Reworking a minibinder against a bacterial cupin type-2 domain-containing protein, one variant at a time

The target is a cupin type-2 domain-containing protein from Bacteria.

Target sequence: MERRIEAVGRYELLQDYSGAQMSIRILRLRGGEESVQRHVHNRSAQVYVALVGRLLVERDGEETIIEPYETAEVPPGTVHGARPLDEEAIVANISVPPLAPDDQIPASRLESANWG

Starting design, a 66-residue minibinder: MSRRERESRRRRARIRALMRRLKARRAAAGAGGDDEEDWRLIRRIVLLMLQMDDEEFWILVREMNN

The predicted pose of the binder on its target:
């Protein structure tokens, strides 16, 4: 599988499906190095579903740990990110409605231009 | 119950069963990683989820959080 660098973090995008009602991205995050950086979606709600490993999900400054079978909901407009707590995490990132290409807004674009 | 509701319940139950299977396989394998069967299970879970409408998906999410 091809390793990719995404605009909202560093992780592997293993699968990217889009249906009529939702889109589903399967992500692999390796421990110590990979994460979903803080960002926001203004149109889609998202759900992170842990499939392998534990994932720490941050939503508007609140941290939640999800284990396999568990979910974290991310309403539209919520600044969020995620990182693995084990050697890896594999997660389904589900967007309802399907994630539009222009609906991934990094948190750095919401803050001042100074990257301090 | 309607045919649509029975199909939805079966689909949600199948997704949960596949997730339990994946979890059990990963626990048994330890640091196993990229097993072809694990990827087959993940693909099946995804394809079932893509059949859902949004109302059905949110029901699944609530069930998984209980």
């Amino acid at each position: 599988m091809e390793r990719r660098i995404e605009a909202v973090g560093r992780y592997e995008l293993l699968q990217d499906y889009s249906g009529a009602q939702m889109s589903i991205r399967i992500l692999r995050l390796r421990g110590g190095e990979e994460s979903v950086q803080r960002h926001v979606h203004n149109r889609s709600a998202q759900v992170y579903v842990a499939l392998v490993g534990r994932l720490l999900v941050e939503r508007d400054g609140e941290e939640t740990i999800i284990e396999p079978y568990e979910t974290a909901e991310v309403p539209p407009g919520t600044v969020h990110g995620a990182r693995p707590l084990d050697e890896e995490a594999i997660v389904a990132n589900i967007s309802v409605p399907p994630l539009a290409p222009d609906d991934q807004i990094p948190a750095s674009r919401l803050e001042s231009a100074n990257w301090g | 119950m309607s045919r649509r509701e029975r199909e939805s319940r079966r689909r949600r139950a199948r997704i949960r069963a596949l997730m339990r299977r994946l979890k059990a396989r990963r626990a048994a394998a330890g640091a196993g990683g990229d097993d072809e069967e694990d990827w087959r299970l993940i693909r099946r879970i995804v394809l079932l989820m893509l059949q859902m409408d949004d109302e059905e998906f949110w029901i699944l999410v609530r069930e998984m959080n209980n």

All structures and binding outcomes here were computed, the outcomes being estimated from predicted interfaces, and none of it has been measured in a lab.

1. The first variant was V46L/M52Q. V46, on the binder's helix 2, sat against the target's Y17, I24 and I26, a greasy patch with one aromatic ring. M52, in the loop after that helix, only grazed the target's Q21 and M22. The variant was a poorer predicted binder, so the starting design remained the working design. The model gave no trustworthy placement for either new side chain. Leucine is as greasy as valine but larger, so a tight fit at 46 is one possible reason; the polar swap at 52 could equally have contributed.

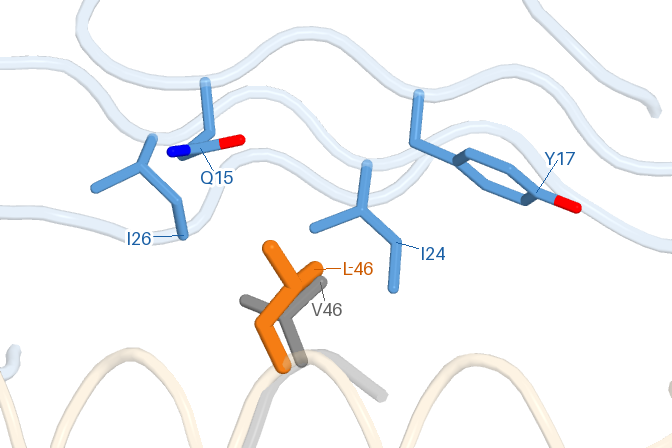
Close-up of V46L, with the old side chain in gray, the new one in orange and the target's Q15, Y17, I24 and I26 in blue. Dashes in these pictures mark polar contacts in a single prediction; the discussion ignores those that don't recur across predictions.

2. Next came R26K/F57M. R26, on helix 1, lay against the target's V52. F57, on helix 3, reached the target's M22, V47, I94 and V96. Predicted affinity was lower, and neither swap was kept. The new contacts could not be read with confidence. R26K kept the positive charge, while F57M gave up an aromatic ring amid four greasy target residues, which may have cost more, though the pair was never separated.

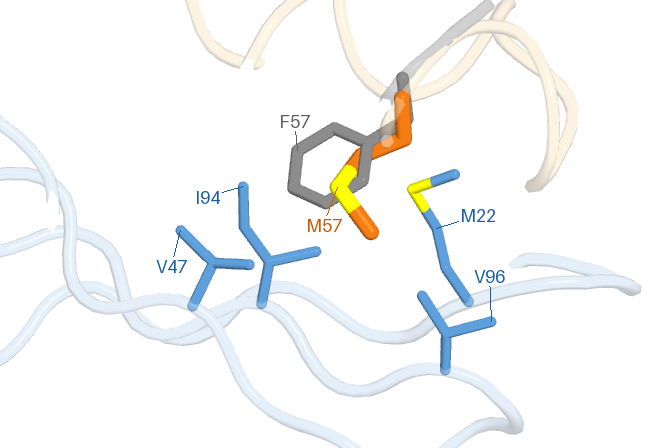
Close-up of F57M beside the target's M22, V47, I94 and V96.

3. V46K/D53R returned to position 46, where valine met the target's Y17, I24 and I26. D53, in the loop between helices 2 and 3, touched the target's Q21. This was again a poorer predicted binder, and the working design did not change. No reliable pose came with it. A likely reason is that lysine brought a charge to a mostly greasy patch, but D53R also reversed a charge nearby.

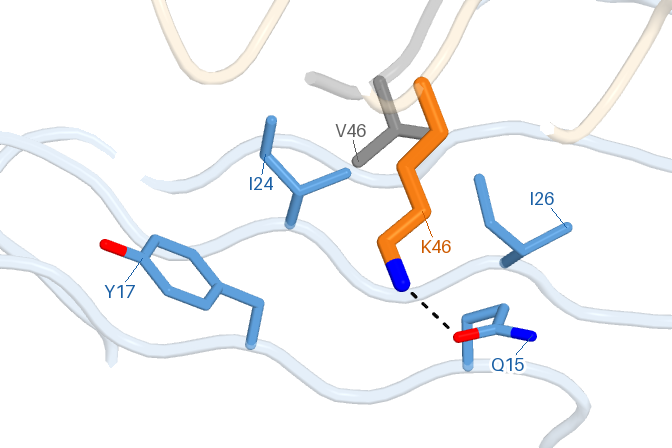
Close-up of V46K beside the target's Q15, Y17, I24 and I26.

4. M19K/N65R changed both outer helices. M19, on helix 1, rested on the ring of the target's Y69, and N65, near the end of helix 3, hydrogen-bonded to the target's T71. The predicted affinity fell, and both swaps were dropped. With no dependable placement for K19 or R65, the contacts don't explain the loss. Swapping a greasy side chain for a charged one, and a small amide for a long cation, are both plausible causes.

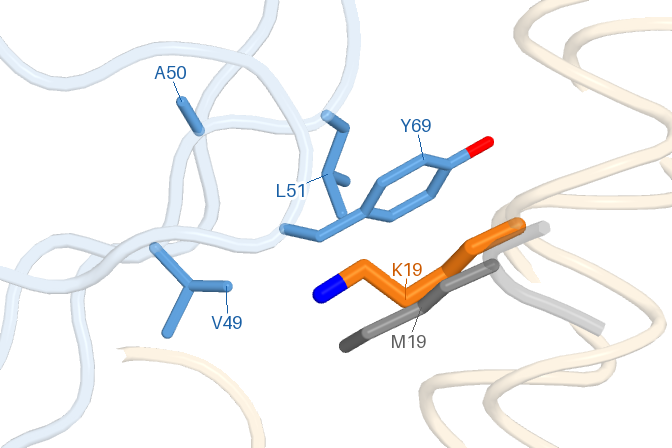
Close-up of M19K beside the target's V49, A50, L51 and Y69.

5. D35E/D54S altered two acidic residues. D35, at the start of helix 2, had no steady contact with the target. D54, at the start of helix 3, brushed the target's Q21 and V96. This variant was a better predicted binder, and both swaps were carried forward. E35 still made no steady contact, while the backbone of S54 now hydrogen-bonded to Q21. Elsewhere, the binder's R16 took up a place on the target's Y69 as K23 left it. Removing a charge beside a polar and a greasy residue may have helped, but the credit can't be divided.

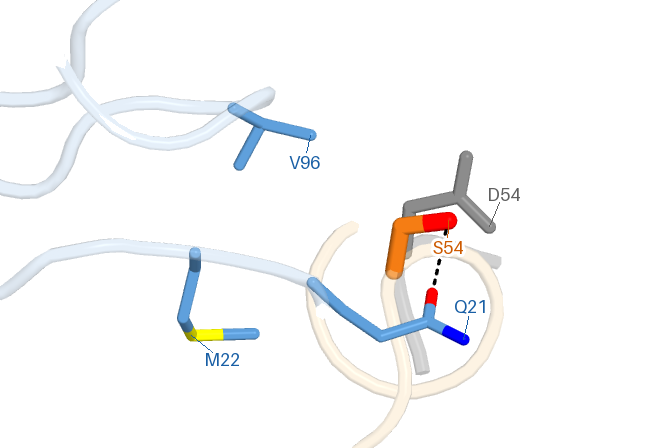
Close-up of D54S beside the target's Q21, M22 and V96.

6. R16Y/K23H was built on that new working design. Both residues are on helix 1: R16 lay on the target's Y69, and K23 on the target's P68. The result was a poorer predicted binder, so R16 and K23 stayed. Y16 lost its steady contact, although H23 touched both P68 and Y69 and the binder's R20 gained contacts with Y69. On helix 2, W39 let go of the target's I90 and I42 of its L51. Those losses may have outweighed the local gains.

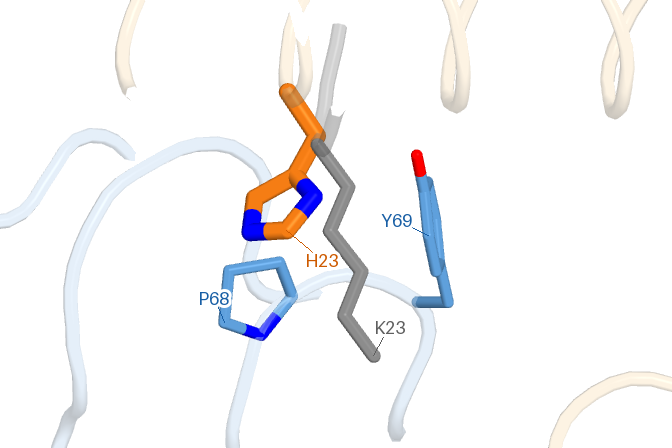
Close-up of K23H beside the target's P68 and Y69.

7. L22K/K23L/M49F came next. L22, on helix 1, sat on the target's L51 and V52; K23 met P68; and M49, on helix 2, met I24 and I94. Predicted affinity was lower, and the working design stood. K22's side chain hydrogen-bonded to the backbone of L51, L23 moved to Y69, and F49 kept both of M49's partners. D53 lost its contact with the target's Q21. Trading greasy contact for a polar one at 22 is a plausible weakness, but three swaps came together.

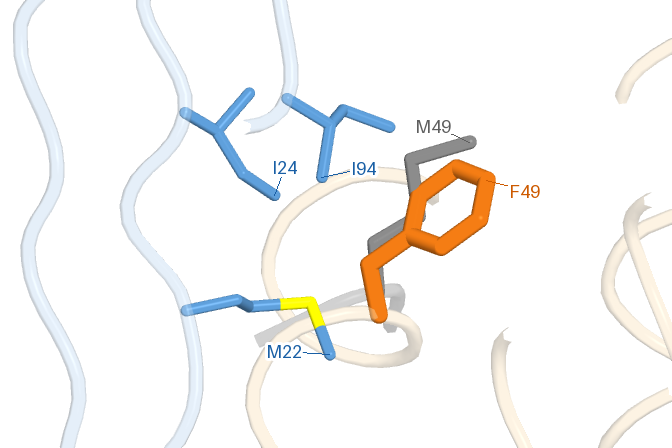
Close-up of M49F beside the target's M22, I24 and I94.

8. D53V/V61F paired the loop with helix 3. D53 touched the target's Q21, and V61 touched its V47. This was a much poorer predicted binder, and neither swap was retained. The model could not place the new side chains reliably. Phenylalanine is far bulkier than valine, so crowding at 61 is a fair guess, with D53V as a possible accomplice.

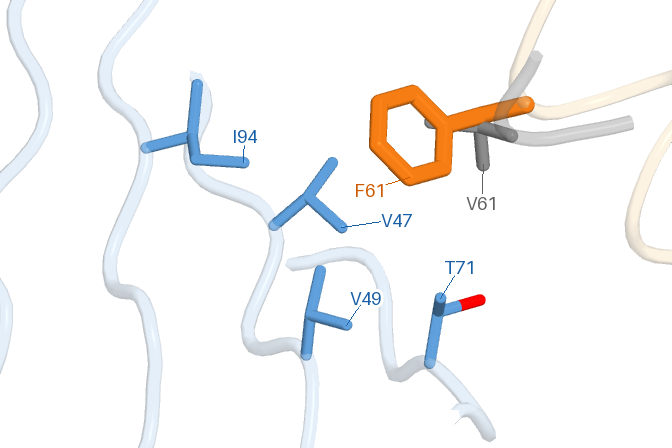
Close-up of V61F beside the target's V47, V49, T71 and I94.

9. D53S/W58D kept to the same region. D53 was in contact with the target's Q21, while W58, on helix 3, covered the target's A45, V47, E73 and V96. Predicted affinity dropped sharply, and the working design was unchanged. No trustworthy pose was available. Aspartate at 58 removed a large aromatic surface and put a negative charge where the target has E73, a likely source of repulsion.

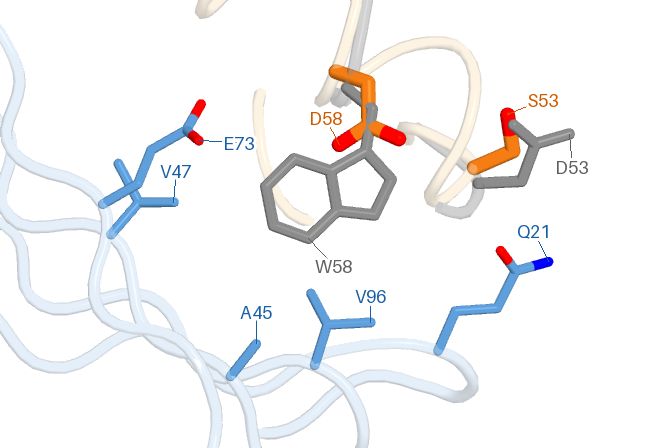
Close-up of W58D and D53S beside the target's Q21, A45, V47, E73 and V96.

10. K23M/L50F tried larger greasy contact. K23 sat on the target's P68, and L50, on helix 2, on its Y17 and I24. The variant was a poorer predicted binder and was set aside. Yet M23 reached Y69 as well as P68, and F50 touched Y17, S18, G19, M22 and I24. The binder's R20 also gained Y69, while W39 lost I90. More contacts did not mean a better prediction here, and the contacts alone don't say why.

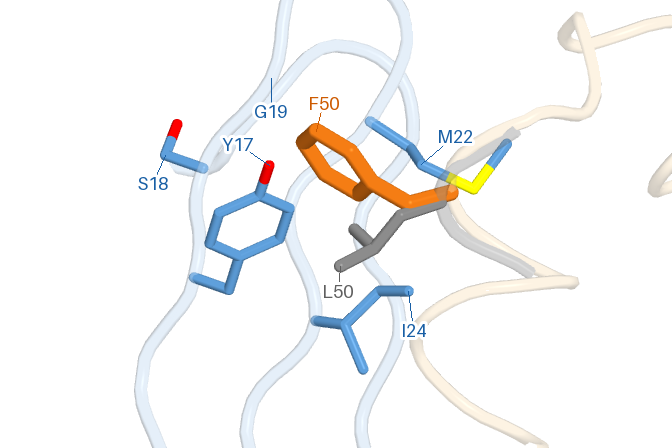
Close-up of L50F beside the target's Y17, S18, G19, M22 and I24.

11. R16F/M52G swapped R16, which lay on the target's Y69, and loop residue M52, which lightly met Q21 and M22. Predicted affinity was lower, and both original residues were kept. F16 had no steady contact, and G52 just reached M22. The binder's M19 and K23 gained contacts with Y69, but L22 lost L51 and M49 lost I94. As with R16Y, an uncharged aromatic at 16 did not hold on to Y69, which may be part of the reason.

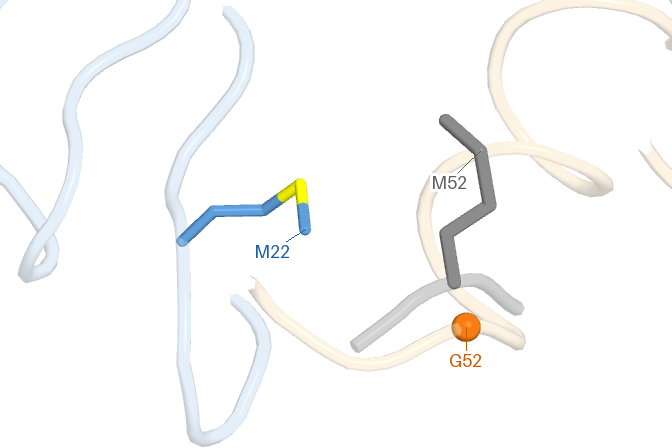
Close-up of M52G beside the target's M22.

12. R16K/W58Y made two conservative swaps. R16 was on the target's Y69, and W58 still spanned A45, V47, E73 and V96. This was a much better predicted binder, and both swaps joined the working design. K16 kept its place on Y69, and R20 now hydrogen-bonded to that residue. Y58 touched only V96, while V61 moved from V47 to E73. W39 and M49 also lost contacts. Perhaps a smaller aromatic at 58 let the helices settle better, but the two swaps were not tested apart.

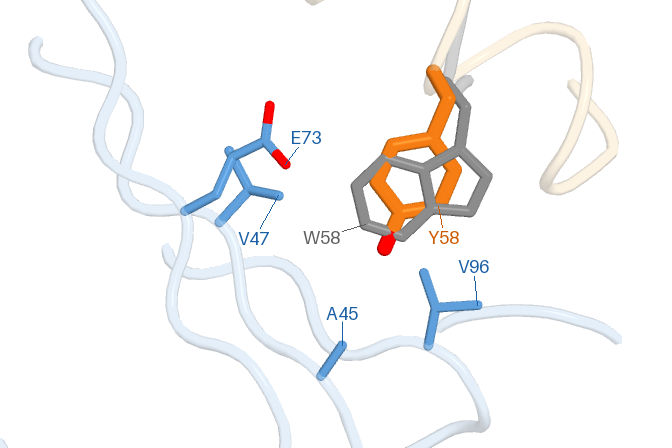
Close-up of W58Y beside the target's A45, V47, E73 and V96.

13. L22Q/E35S/Y58L followed. L22 sat on the target's L51 and V52, E35 lightly met its R28, and Y58 lay on its V96. The variant was a far poorer predicted binder, and none of the three was kept. Q22 turned to Y69, with a hydrogen bond, but S35 and L58 had no steady contact. K16 lost Y69 too. Losing greasy contact at 22 and the ring at 58 both fit the result.

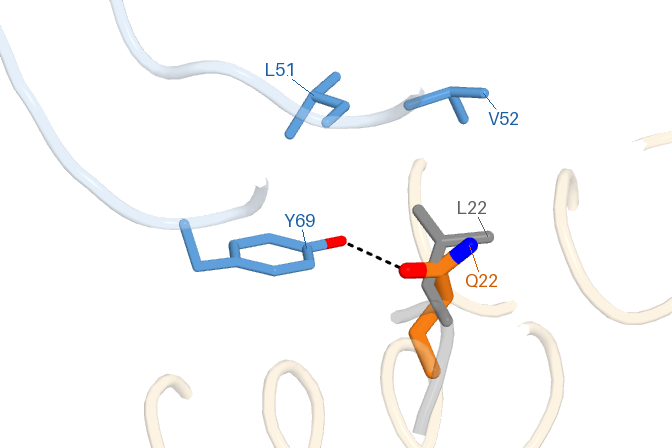
Close-up of L22Q beside the target's L51, V52 and Y69.

14. R20P/N65D touched two hydrogen-bonding residues: R20, on helix 1, with the target's Y69, and N65, on helix 3, with its T71. Predicted affinity was much lower, and the working design held. The new contacts were not readable. Proline tends to disrupt the middle of a helix, which is a strong candidate cause, though N65D also added a negative charge.

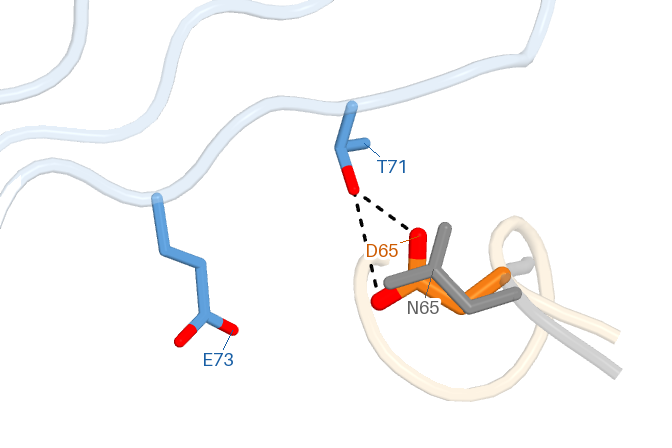
Close-up of N65D beside the target's T71 and E73.

15. L22I/V61E/R62K combined one helix 1 swap with two on helix 3. L22 covered the target's L51 and V52, V61 touched its E73, and R62 had no steady contact. It was a far poorer predicted binder, and all three swaps were discarded. The poses were too uncertain to interpret, but glutamate at 61 would probably face repulsion from the target's E73.

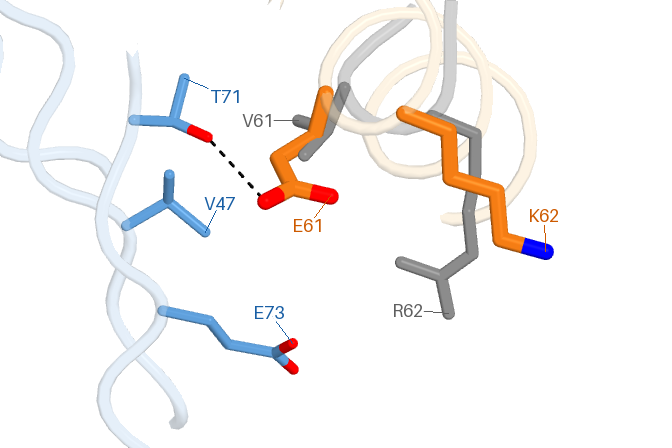
Close-up of V61E and R62K beside the target's V47, T71 and E73.

16. K16R/K23Q/Y58Q changed K16, on the target's Y69; K23, on its P68; and Y58, on its V96. Predicted affinity was much lower, leaving the working design as before. No new contact could be trusted. K16R preserved charge, whereas K23Q lost one and Y58Q lost an aromatic ring, so the latter two are the likelier culprits.

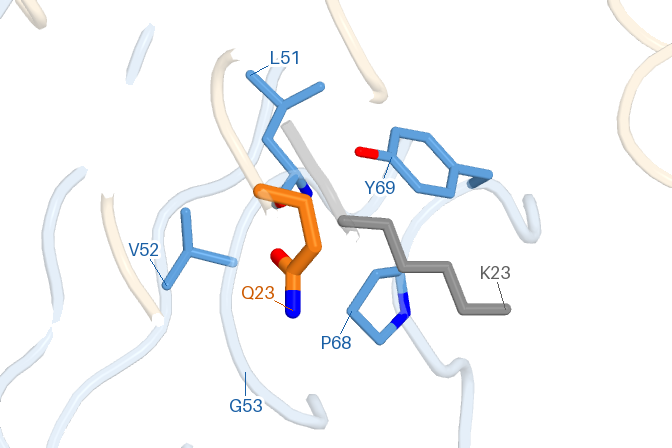
Close-up of K23Q beside the target's L51, V52, G53, P68 and Y69.

17. W39E/R43L/D53S put two swaps on helix 2 and one in the loop. W39 lay on the target's L14 and I26, R43 grazed its Y17, and D53 lightly met Q21 and M22. This was a better predicted binder, and all three swaps were carried forward. E39 formed a salt bridge with the target's R28, L43 settled on Y17, and S53 kept D53's light contacts. Opposite charges at 39 and a greasy side chain at 43 both suit their new partners, though their shares are unknown.

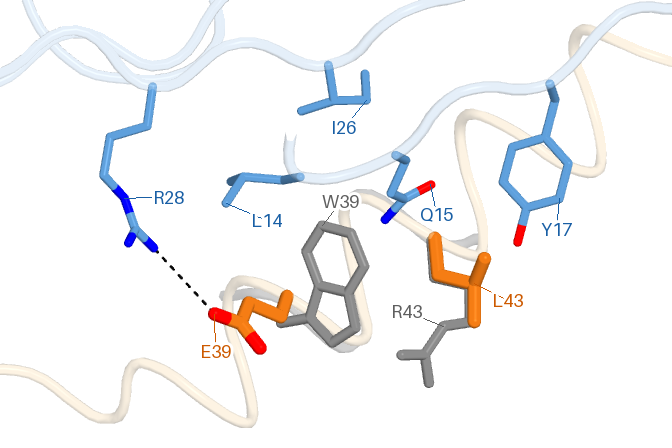
Close-up of W39E and R43L beside the target's L14, Q15, Y17, I26 and R28.

18. L50E/M64Q changed L50, which sat on the target's Y17 and I24, and M64, on helix 3, which sat on its Y69. The variant was a much poorer predicted binder, and neither swap was adopted. E50 kept Y17 but lost I24, and Q64 made only light contact with Y69 and T71. K16 also lost Y69. Replacing greasy side chains with a charged and a polar one probably weakened both spots.

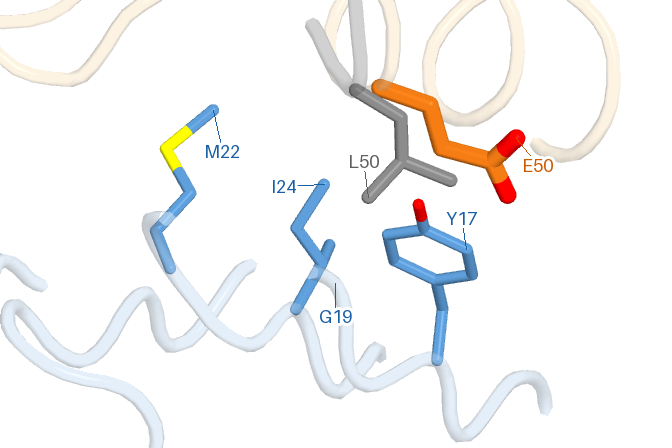
Close-up of L50E beside the target's Y17, G19, M22 and I24.

The best design overall was therefore variant 17, a far better predicted binder than the starting design.

Final design: MSRRERESRRRRARIKALMRRLKARRAAAGAGGDEEEDERLILRIVLLMLQMSSEEFYILVREMNN

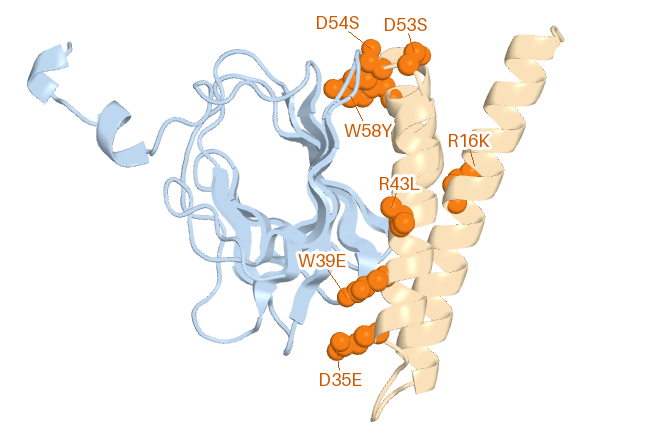
The whole final complex, with the target in pale blue, the binder in pale orange and the side chains that differ from the start as orange spheres.

What does this target want from a binder? On helix 2, the predictions favor greasy side chains at V46, M49 and L50, facing the target's Y17, I24 and I26. Every swap tried there lost, whether larger or charged, though always in company. Beside that patch, E39 can pair with the target's R28 and L43 can cover Y17.

On helix 1, they favor M19 and L22 against the target's L51 and its neighbors, a long basic residue at 16, and R20 on Y69. K23 is best left alone: histidine, leucine, methionine and glutamine all appeared in losing variants.

On helix 3, they favor an aromatic at 57 and 58, with tyrosine the choice at 58; a compact, uncharged valine at 61; M64 on Y69; and N65 on T71. S54 suits the target's Q21. Position 53 is less clear, since serine appeared in both a losing and a winning variant.

The things to avoid are charge in the greasy patches, acid near the target's E73, proline within helix 1, and the assumption that more contacts mean tighter predicted binding. Most swaps were tested in groups, so these are leanings, not isolated effects.